Designing a small binder against omp10

An arginine, long and positively charged, sits in a loop beside a patch of largely hydrophobic strand residues on omp10, an outer membrane lipoprotein of the Rhizobium/Agrobacterium group. This is the site for a 92-residue helical binder. All structures and effects here come from comparing computer predictions, and none is measured.

Target sequence: MKIKGSLALVAAAMMLSACVSSPEPRPMPPAQPQGVEGAWVDPNGIVSTFQGGTFNTRSTDNNALLASGTYINTSPTLVEINMTSIVRRTQSRVNCALVTPTQLNCTSDTGSQFSLTRRG

Starting binder: SRELRRRALRELIAGLERIKAQQADEEAKRYIDEAIEEARAAVDLPAEERKRRGQEAVESLEKAGADFALDQMYVLKQRLQRYMEDPEALLQ

Modelled complex:
């Protein structure tokens, strides 16, 4: 009984990869911060919007403006919000992290923690 | 009707329980529980008595601290007040 092993030949080949053509330049949409722009909801009927450095919140019950302010990205996934509650006449700072493209985890300057979910 | 008031009550309590679960401060949790108990007690009260007690229920939420998060407590206080005044109007 003969058992034969086969040797696989190793061939070195110069790879001429098909280069993907660079796409033509696309105009960028207006500069918007990646990640947070758009509308975000909480479970208790508040919608928060981030647009061009402006932040506001509204009640979904009656569309009343509750708070307004500004935000800046402190990193690609971190946002600092400075806002005034119109209804309470208080100022606060809130820091949020984009933990997924659709979830913000936020902490207020009083230590309250909450999460927002992207609408749409 | 009573069925609509009980549904409005369940939805209100669900919101208050969510905010309570986000709190580390035990005193704040107790004030939220007081507001929940006022809302439960009010479900079968005559409308005038419910309205009269509504101010006290809202004051309990105010003592829990208005700064839990964004203005979520303000929205819940408005919902509690609307429930105590006219529960069916809370359901839209």
């Amino acid at each position: 009984m003969k058992i034969k092993g086969s040797l696989a030949l190793v061939a070195a080949a110069m790879m001429l990869s098909a280069c993907v053509s660079s796409p033509e330049p696309r105009p960028m949409p207006p500069a918007q911060p990646q990640g947070v722009e758009g509308a975000w909801v909480d479970p208790n009927g508040i919608v928060s919007t981030f647009q061009g450095g402006t932040f506001n919140t509204r009640s979904t019950d009656n569309n009343a403006l509750l708070a307004s302010g500004t935000y800046i990205n402190t990193s690609p996934t971190l946002v600092e919000i400075n806002m005034t509650s119109i209804v309470r006449r208080t100022q606060s700072r809130v820091n949020c992290a984009l933990v997924t493209p659709t979830q913000l985890n936020c902490t207020s300057d009083t230590g309250s923690q909450f999460s927002l979910t992207r609408r749409g | 009707s009573r069925e609509l008031r009980r549904r409005a009550l369940r939805e209100l309590i669900a919101g208050l329980e969510r905010i309570k679960a986000q709190q580390a401060d035990e005193e704040a949790k107790r004030y939220i529980d007081e507001a929940i108990e006022e809302a439960r007690a009010a479900v079968d009260l005559p409308a005038e008595e419910r309205k009269r007690r509504g101010q006290e229920a809202v004051e309990s939420l105010e003592k829990a601290g208005a700064d839990f998060a964004l203005d979520q407590m303000y929205v819940l206080k408005q919902r509690l007040q609307r429930y105590m005044e006219d529960p069916e109007a809370l359901l839209q």

Each round makes substitutions in the parent sequence, the best binder so far. They come in pairs, so their separate effects usually remain uncertain.

Is the A69I, D71S variant predicted to bind less well than the parent sequence? Yes, much weaker binding is predicted, with no reliable placement on the target. In the parent's loop, A69 rests against target F114, while D71 touches target L66 and V87, hydrogen-bonds to S85 and forms a salt bridge with R88. Serine cannot supply that charge, and isoleucine may crowd the loop.

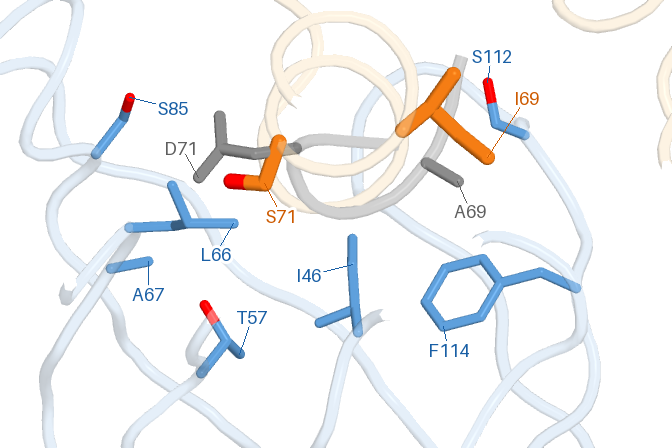
A69I and D71S near target S85 and F114, with old side chains gray, new ones orange and target residues blue. Each close-up shows one of several predicted models, with close polar atoms joined by dashes; only those that persist from model to model count as bonds in the text.

Is predicted binding diminished with R18K and R82V? Yes, greatly, and the binding position becomes uncertain. R18, in helix 1, hydrogen-bonds to target N44 and the P43 backbone, and R82, in helix 4, pairs with target D61. Lysine offers fewer hydrogen-bond donors than arginine, and valine cannot form a salt bridge.

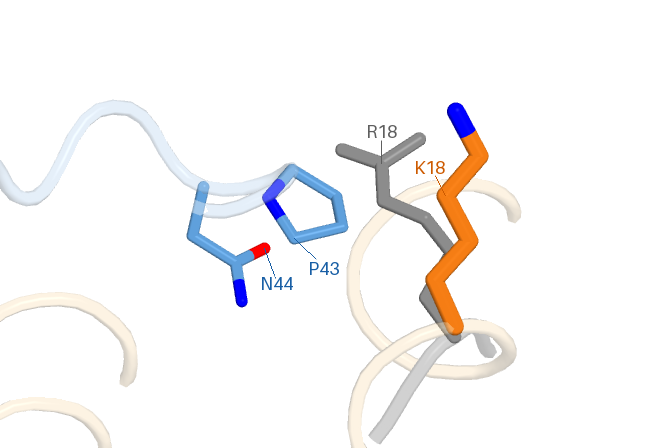
R18K beside target P43 and N44.

Should I expect A69F and Y74W to leave binding intact, or change it? Expect a change for the worse. F69 leaves target F114 for M83, V94 and S108, while W74, in helix 4, keeps the tyrosine's contacts with target L66 and V87. Binder D67 loses its backbone hydrogen bond to target S112, suggesting that added bulk displaces the loop.

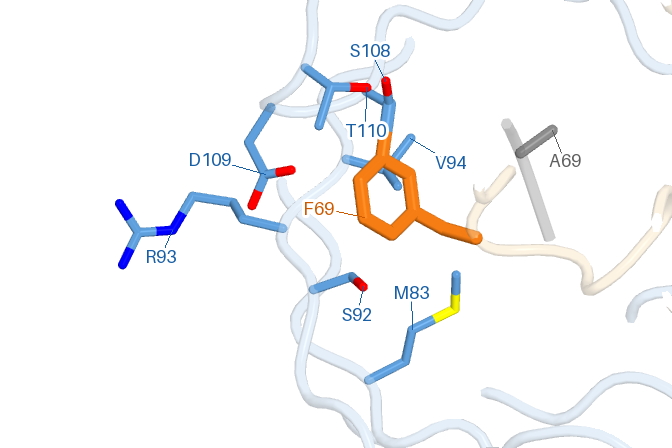
A69F near target M83, V94 and S108, with the parent laid onto the new pose.

Which label suits D71T with L76K: beneficial, detrimental or neutral? Strongly detrimental in the prediction, which finds no dependable arrangement. Threonine removes the charge that pairs with target R88, and lysine puts a charge where leucine in helix 4 lies against target N44. Either could be costly.

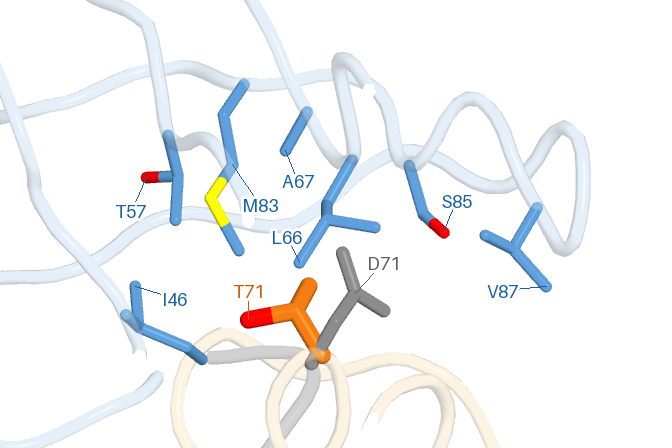
D71T near target L66, S85 and V87.

Is modelled binding worse or better with Q22L and V75T? Far worse, and the complex is doubtful. Q22, in helix 1, only grazes target Q113 and F114, whereas V75, in helix 4, sits against target I46. Threonine has valine's shape, but its hydroxyl may suit that hydrophobic neighbor poorly.

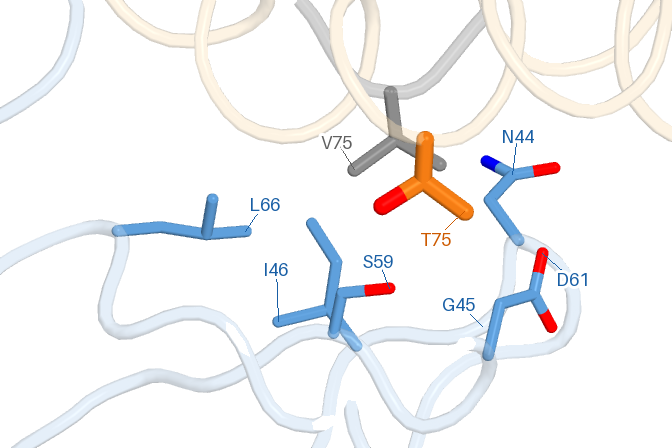
V75T near target I46 and L66.

Suppose someone claims that the D67W, L70V variant is predicted to be a better binder. Do you agree? Disagree; it is predicted to bind far worse. In the loop, W67 merely brushes target T110, giving up aspartate's bonds to R88 and S112. V70 leaves target M83 and F114 for R88, and binder D71 loses target V87 and its salt bridge. The loop appears to slip from its seat.

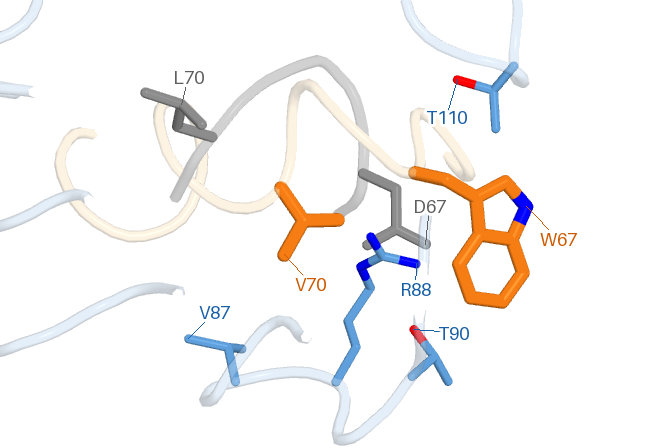
D67W and L70V near target R88 and T110, with the parent laid onto the new pose.

Is weaker binding expected from G15Y with D67L? Yes, far weaker binding is predicted, without a trustworthy placement. G15, in helix 1, just reaches target N44 and may leave little room for a ring. Leucine also removes an acid facing target R88.

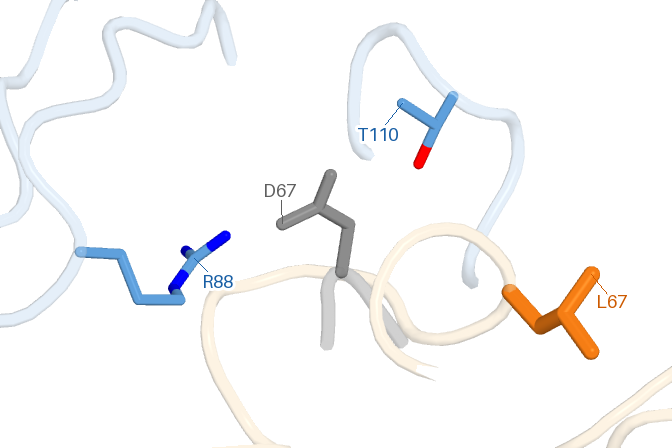
D67L near target R88 and T110, laid onto the parent's pose.

Is computed binding diminished in the G15N, V75L variant? Yes, it is diminished. N15 gains a hydrogen bond to target N44, and L75 touches N44 as well as I46. However, binder R18 loses its bond to the target P43 backbone, and binder D71 loses target V87. The larger side chains may gain contacts at the expense of existing ones.

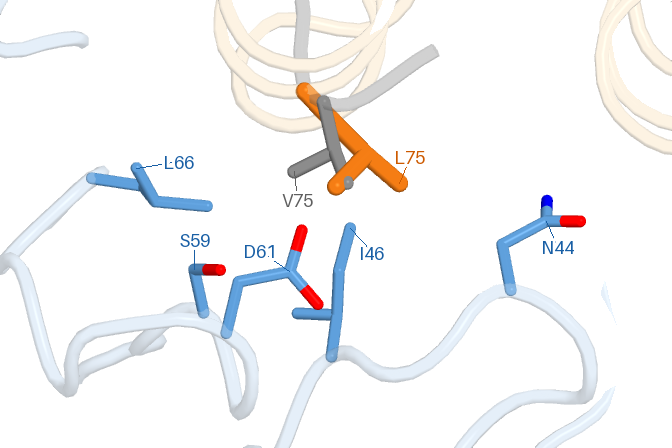
V75L beside target N44 and I46.

Should I expect Q72K with V75L to leave binding intact? No, expect a large decline, with the binder's position unresolved. Q72, in helix 4, hydrogen-bonds to target D42 and leans on I46. Lysine might seem a good partner for aspartate, but charge perhaps cannot replace the amide's fit, especially with a larger residue at 75.

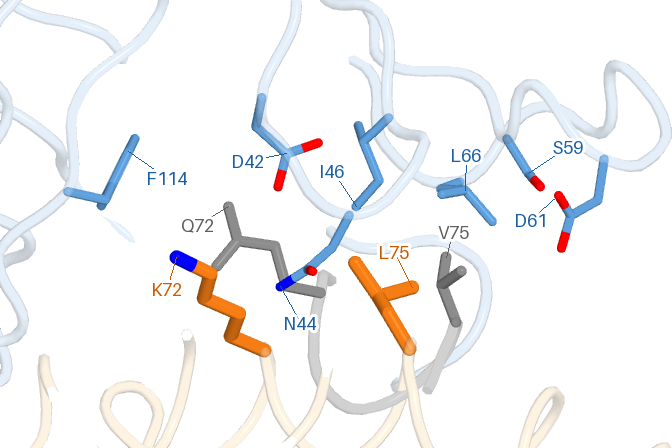
Q72K and V75L near target D42 and I46, laid onto the parent's pose.

Is Q72L with Y74S beneficial, detrimental or neutral? It is predicted to be highly detrimental, and no convincing complex emerges. Leucine cannot hydrogen-bond to target D42, and serine is probably too small to cover target L66 and V87 as tyrosine does.

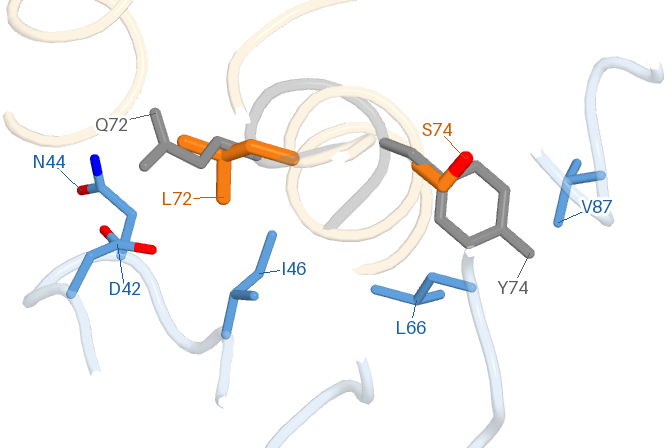
Q72L and Y74S near target D42, L66 and V87.

Is predicted binding worse or better with A69H and L70S? Much worse, with an uncertain docking position. Both parent residues touch target F114, and L70 also reaches M83. Polar replacements plausibly match this greasy patch poorly.

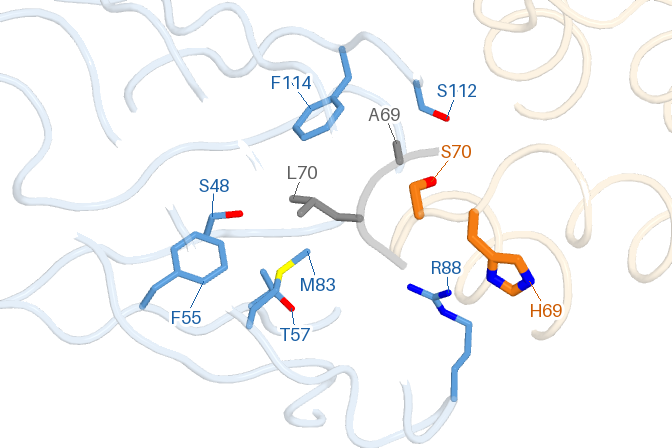
A69H and L70S near target M83 and F114, laid onto the parent's pose.

Would you agree that the A47D, L70S variant is expected to bind better? Disagree; modelled binding is far worse. Position 47, in helix 3, has no lasting target contact before or after. S70 gives up target M83 and F114 and only skims R88, while binder D67, A69 and D71 each lose contacts. This points to leucine as an anchor, although D47 could act indirectly.

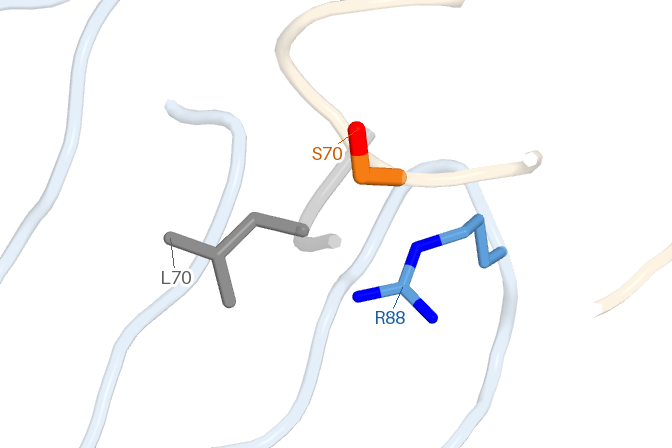
L70S near target R88, with the parent laid onto the new pose.

Is the Q22N, L76M variant predicted to bind less well? No, better binding is predicted, and this becomes the parent sequence. N22 faintly touches target Q113, no longer F114, and flexible M76 meets target N44 as leucine does. Binder D67 settles against target R88 but loses its bond to S112, and binder Q72 loses target I46. These contacts do not clearly explain the gain.

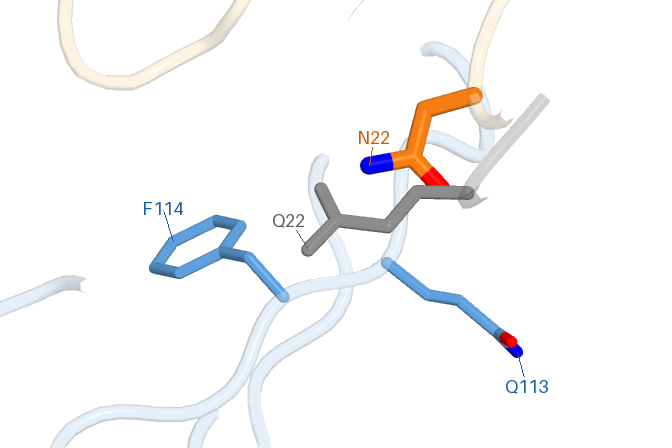
Q22N near target Q113 and F114.

Is predicted binding diminished with F68D and D71L? Yes, it is diminished. The loop residue F68 makes a backbone hydrogen bond to target R88, whereas D68 holds no steady contact. L71 touches target L66, S85, V87 and R88 but cannot make aspartate's polar bonds. Binder A69 loses target F114, and new hydrogen bonds from binder D67 to target S108, T110 and S112 apparently do not compensate.

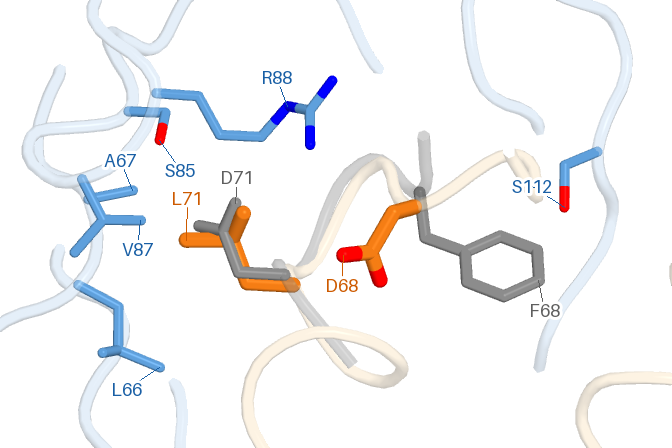
F68D and D71L near target S85, V87 and R88.

Should I expect D67E with F68Q to leave binding intact, or change it? Expect a change for the better, so both substitutions join the parent sequence. E67 stays against target R88, although without the salt bridge, and Q68 keeps the backbone bond to R88. Binder G15 gains a backbone hydrogen bond to target N44, and binder Q72 regains target I46. The benefit may lie in how the whole binder sits.

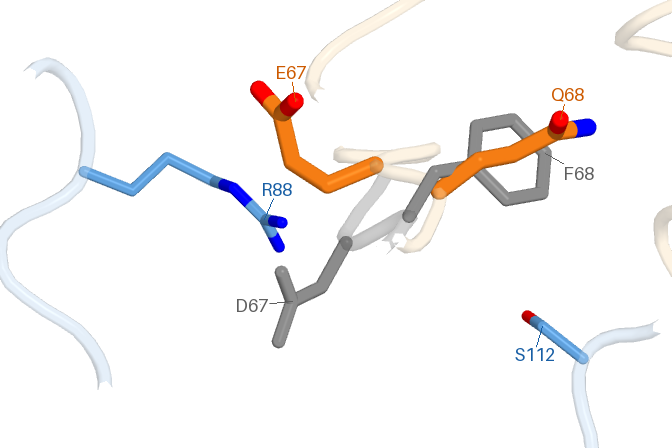
D67E and F68Q near target R88 and S112.

Which label fits D71L with Q72S: beneficial, detrimental or neutral? Detrimental, by a wide predicted margin. L71 trades target S85, V87 and R88 for T57, L66 and A67, and short S72 loses the hydrogen bond to target D42. Binder A69 and L70 lose target F114 and M83, respectively. New contacts, binder I19 with target N44 and binder L70 with target S112, suggest a shifted fit.

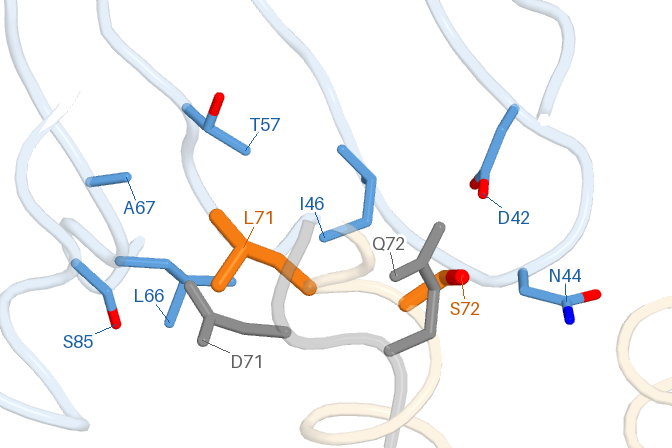
D71L and Q72S near target D42, T57, L66 and A67.

Is computed binding worse or better with A69R and Y74L? Far worse, and the placement is unreliable. Arginine brings bulk and charge to alanine's spot against target F114, while leucine removes the ring covering target L66 and V87. Either may unseat the binder.

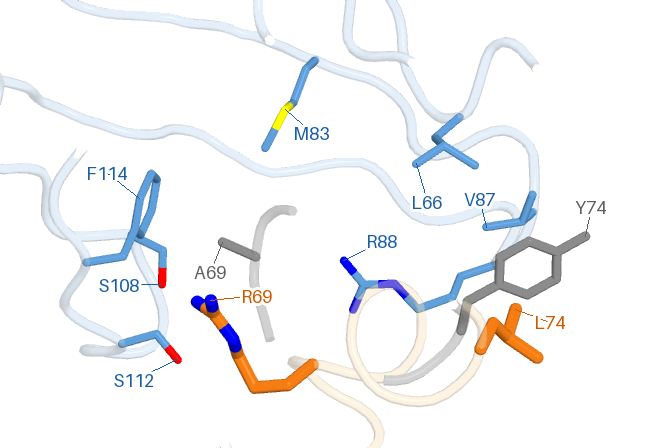
A69R and Y74L near target L66, V87 and F114, laid onto the parent's pose.

Would you agree that L70Y with R82N is expected to make a better binder? Disagree; predicted binding is far worse. Y70 keeps target F114 but leaves M83, reaching D42, I46, T57 and L116 and hydrogen-bonding to S48. N82 loses the salt bridge with target D61. That loss, a poor fit for the ring, or both may outweigh the wider contact.

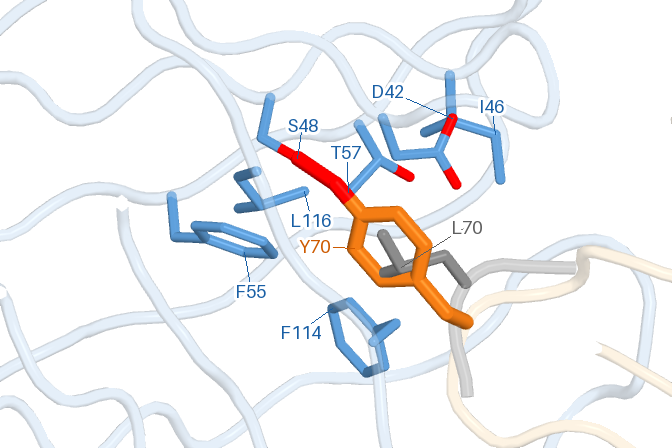
L70Y near target I46, S48 and F114.

The best design carries Q22N, D67E, F68Q and L76M. It has a confidently modelled interface and is predicted to bind far better than the starting binder.

Final sequence: SRELRRRALRELIAGLERIKANQADEEAKRYIDEAIEEARAAVDLPAEERKRRGQEAVESLEKAGAEQALDQMYVMKQRLQRYMEDPEALLQ

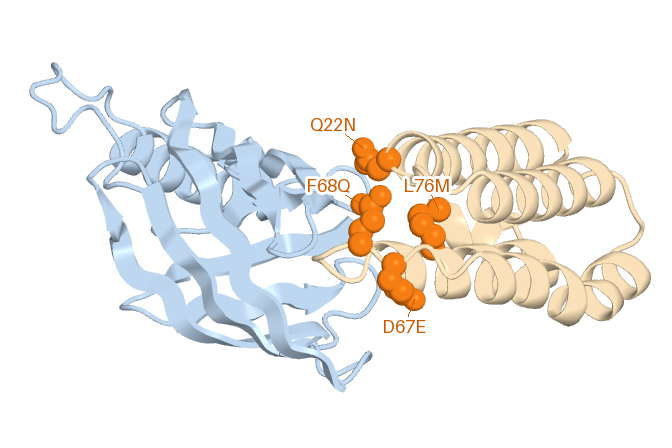
The final complex, with the target pale blue, the binder pale orange and the changed side chains as orange spheres.

Against this target, the predictions favor a binder loop with small A69 and hydrophobic L70 against target F114, the leucine also reaching M83, and acidic D71 bonding to target S85 and R88. Binder E67 and the backbone of Q68 also meet that arginine. In helix 4, they favor the Q72 amide at target D42, the Y74 ring over target L66 and V87, compact V75 on target I46, M76 against target N44, and R79 and R82 paired with target D61. In helix 1, tiny G15 and the hydrogen-bonding R18 suit the target's P43–N44 loop, with N22 at the margin. With the caution that every substitution has a partner, the predictions argue against enlarging binder positions 15 or 69, replacing L70, V75 or Q72, or removing the charge at 71 or 82, even where new contacts appear.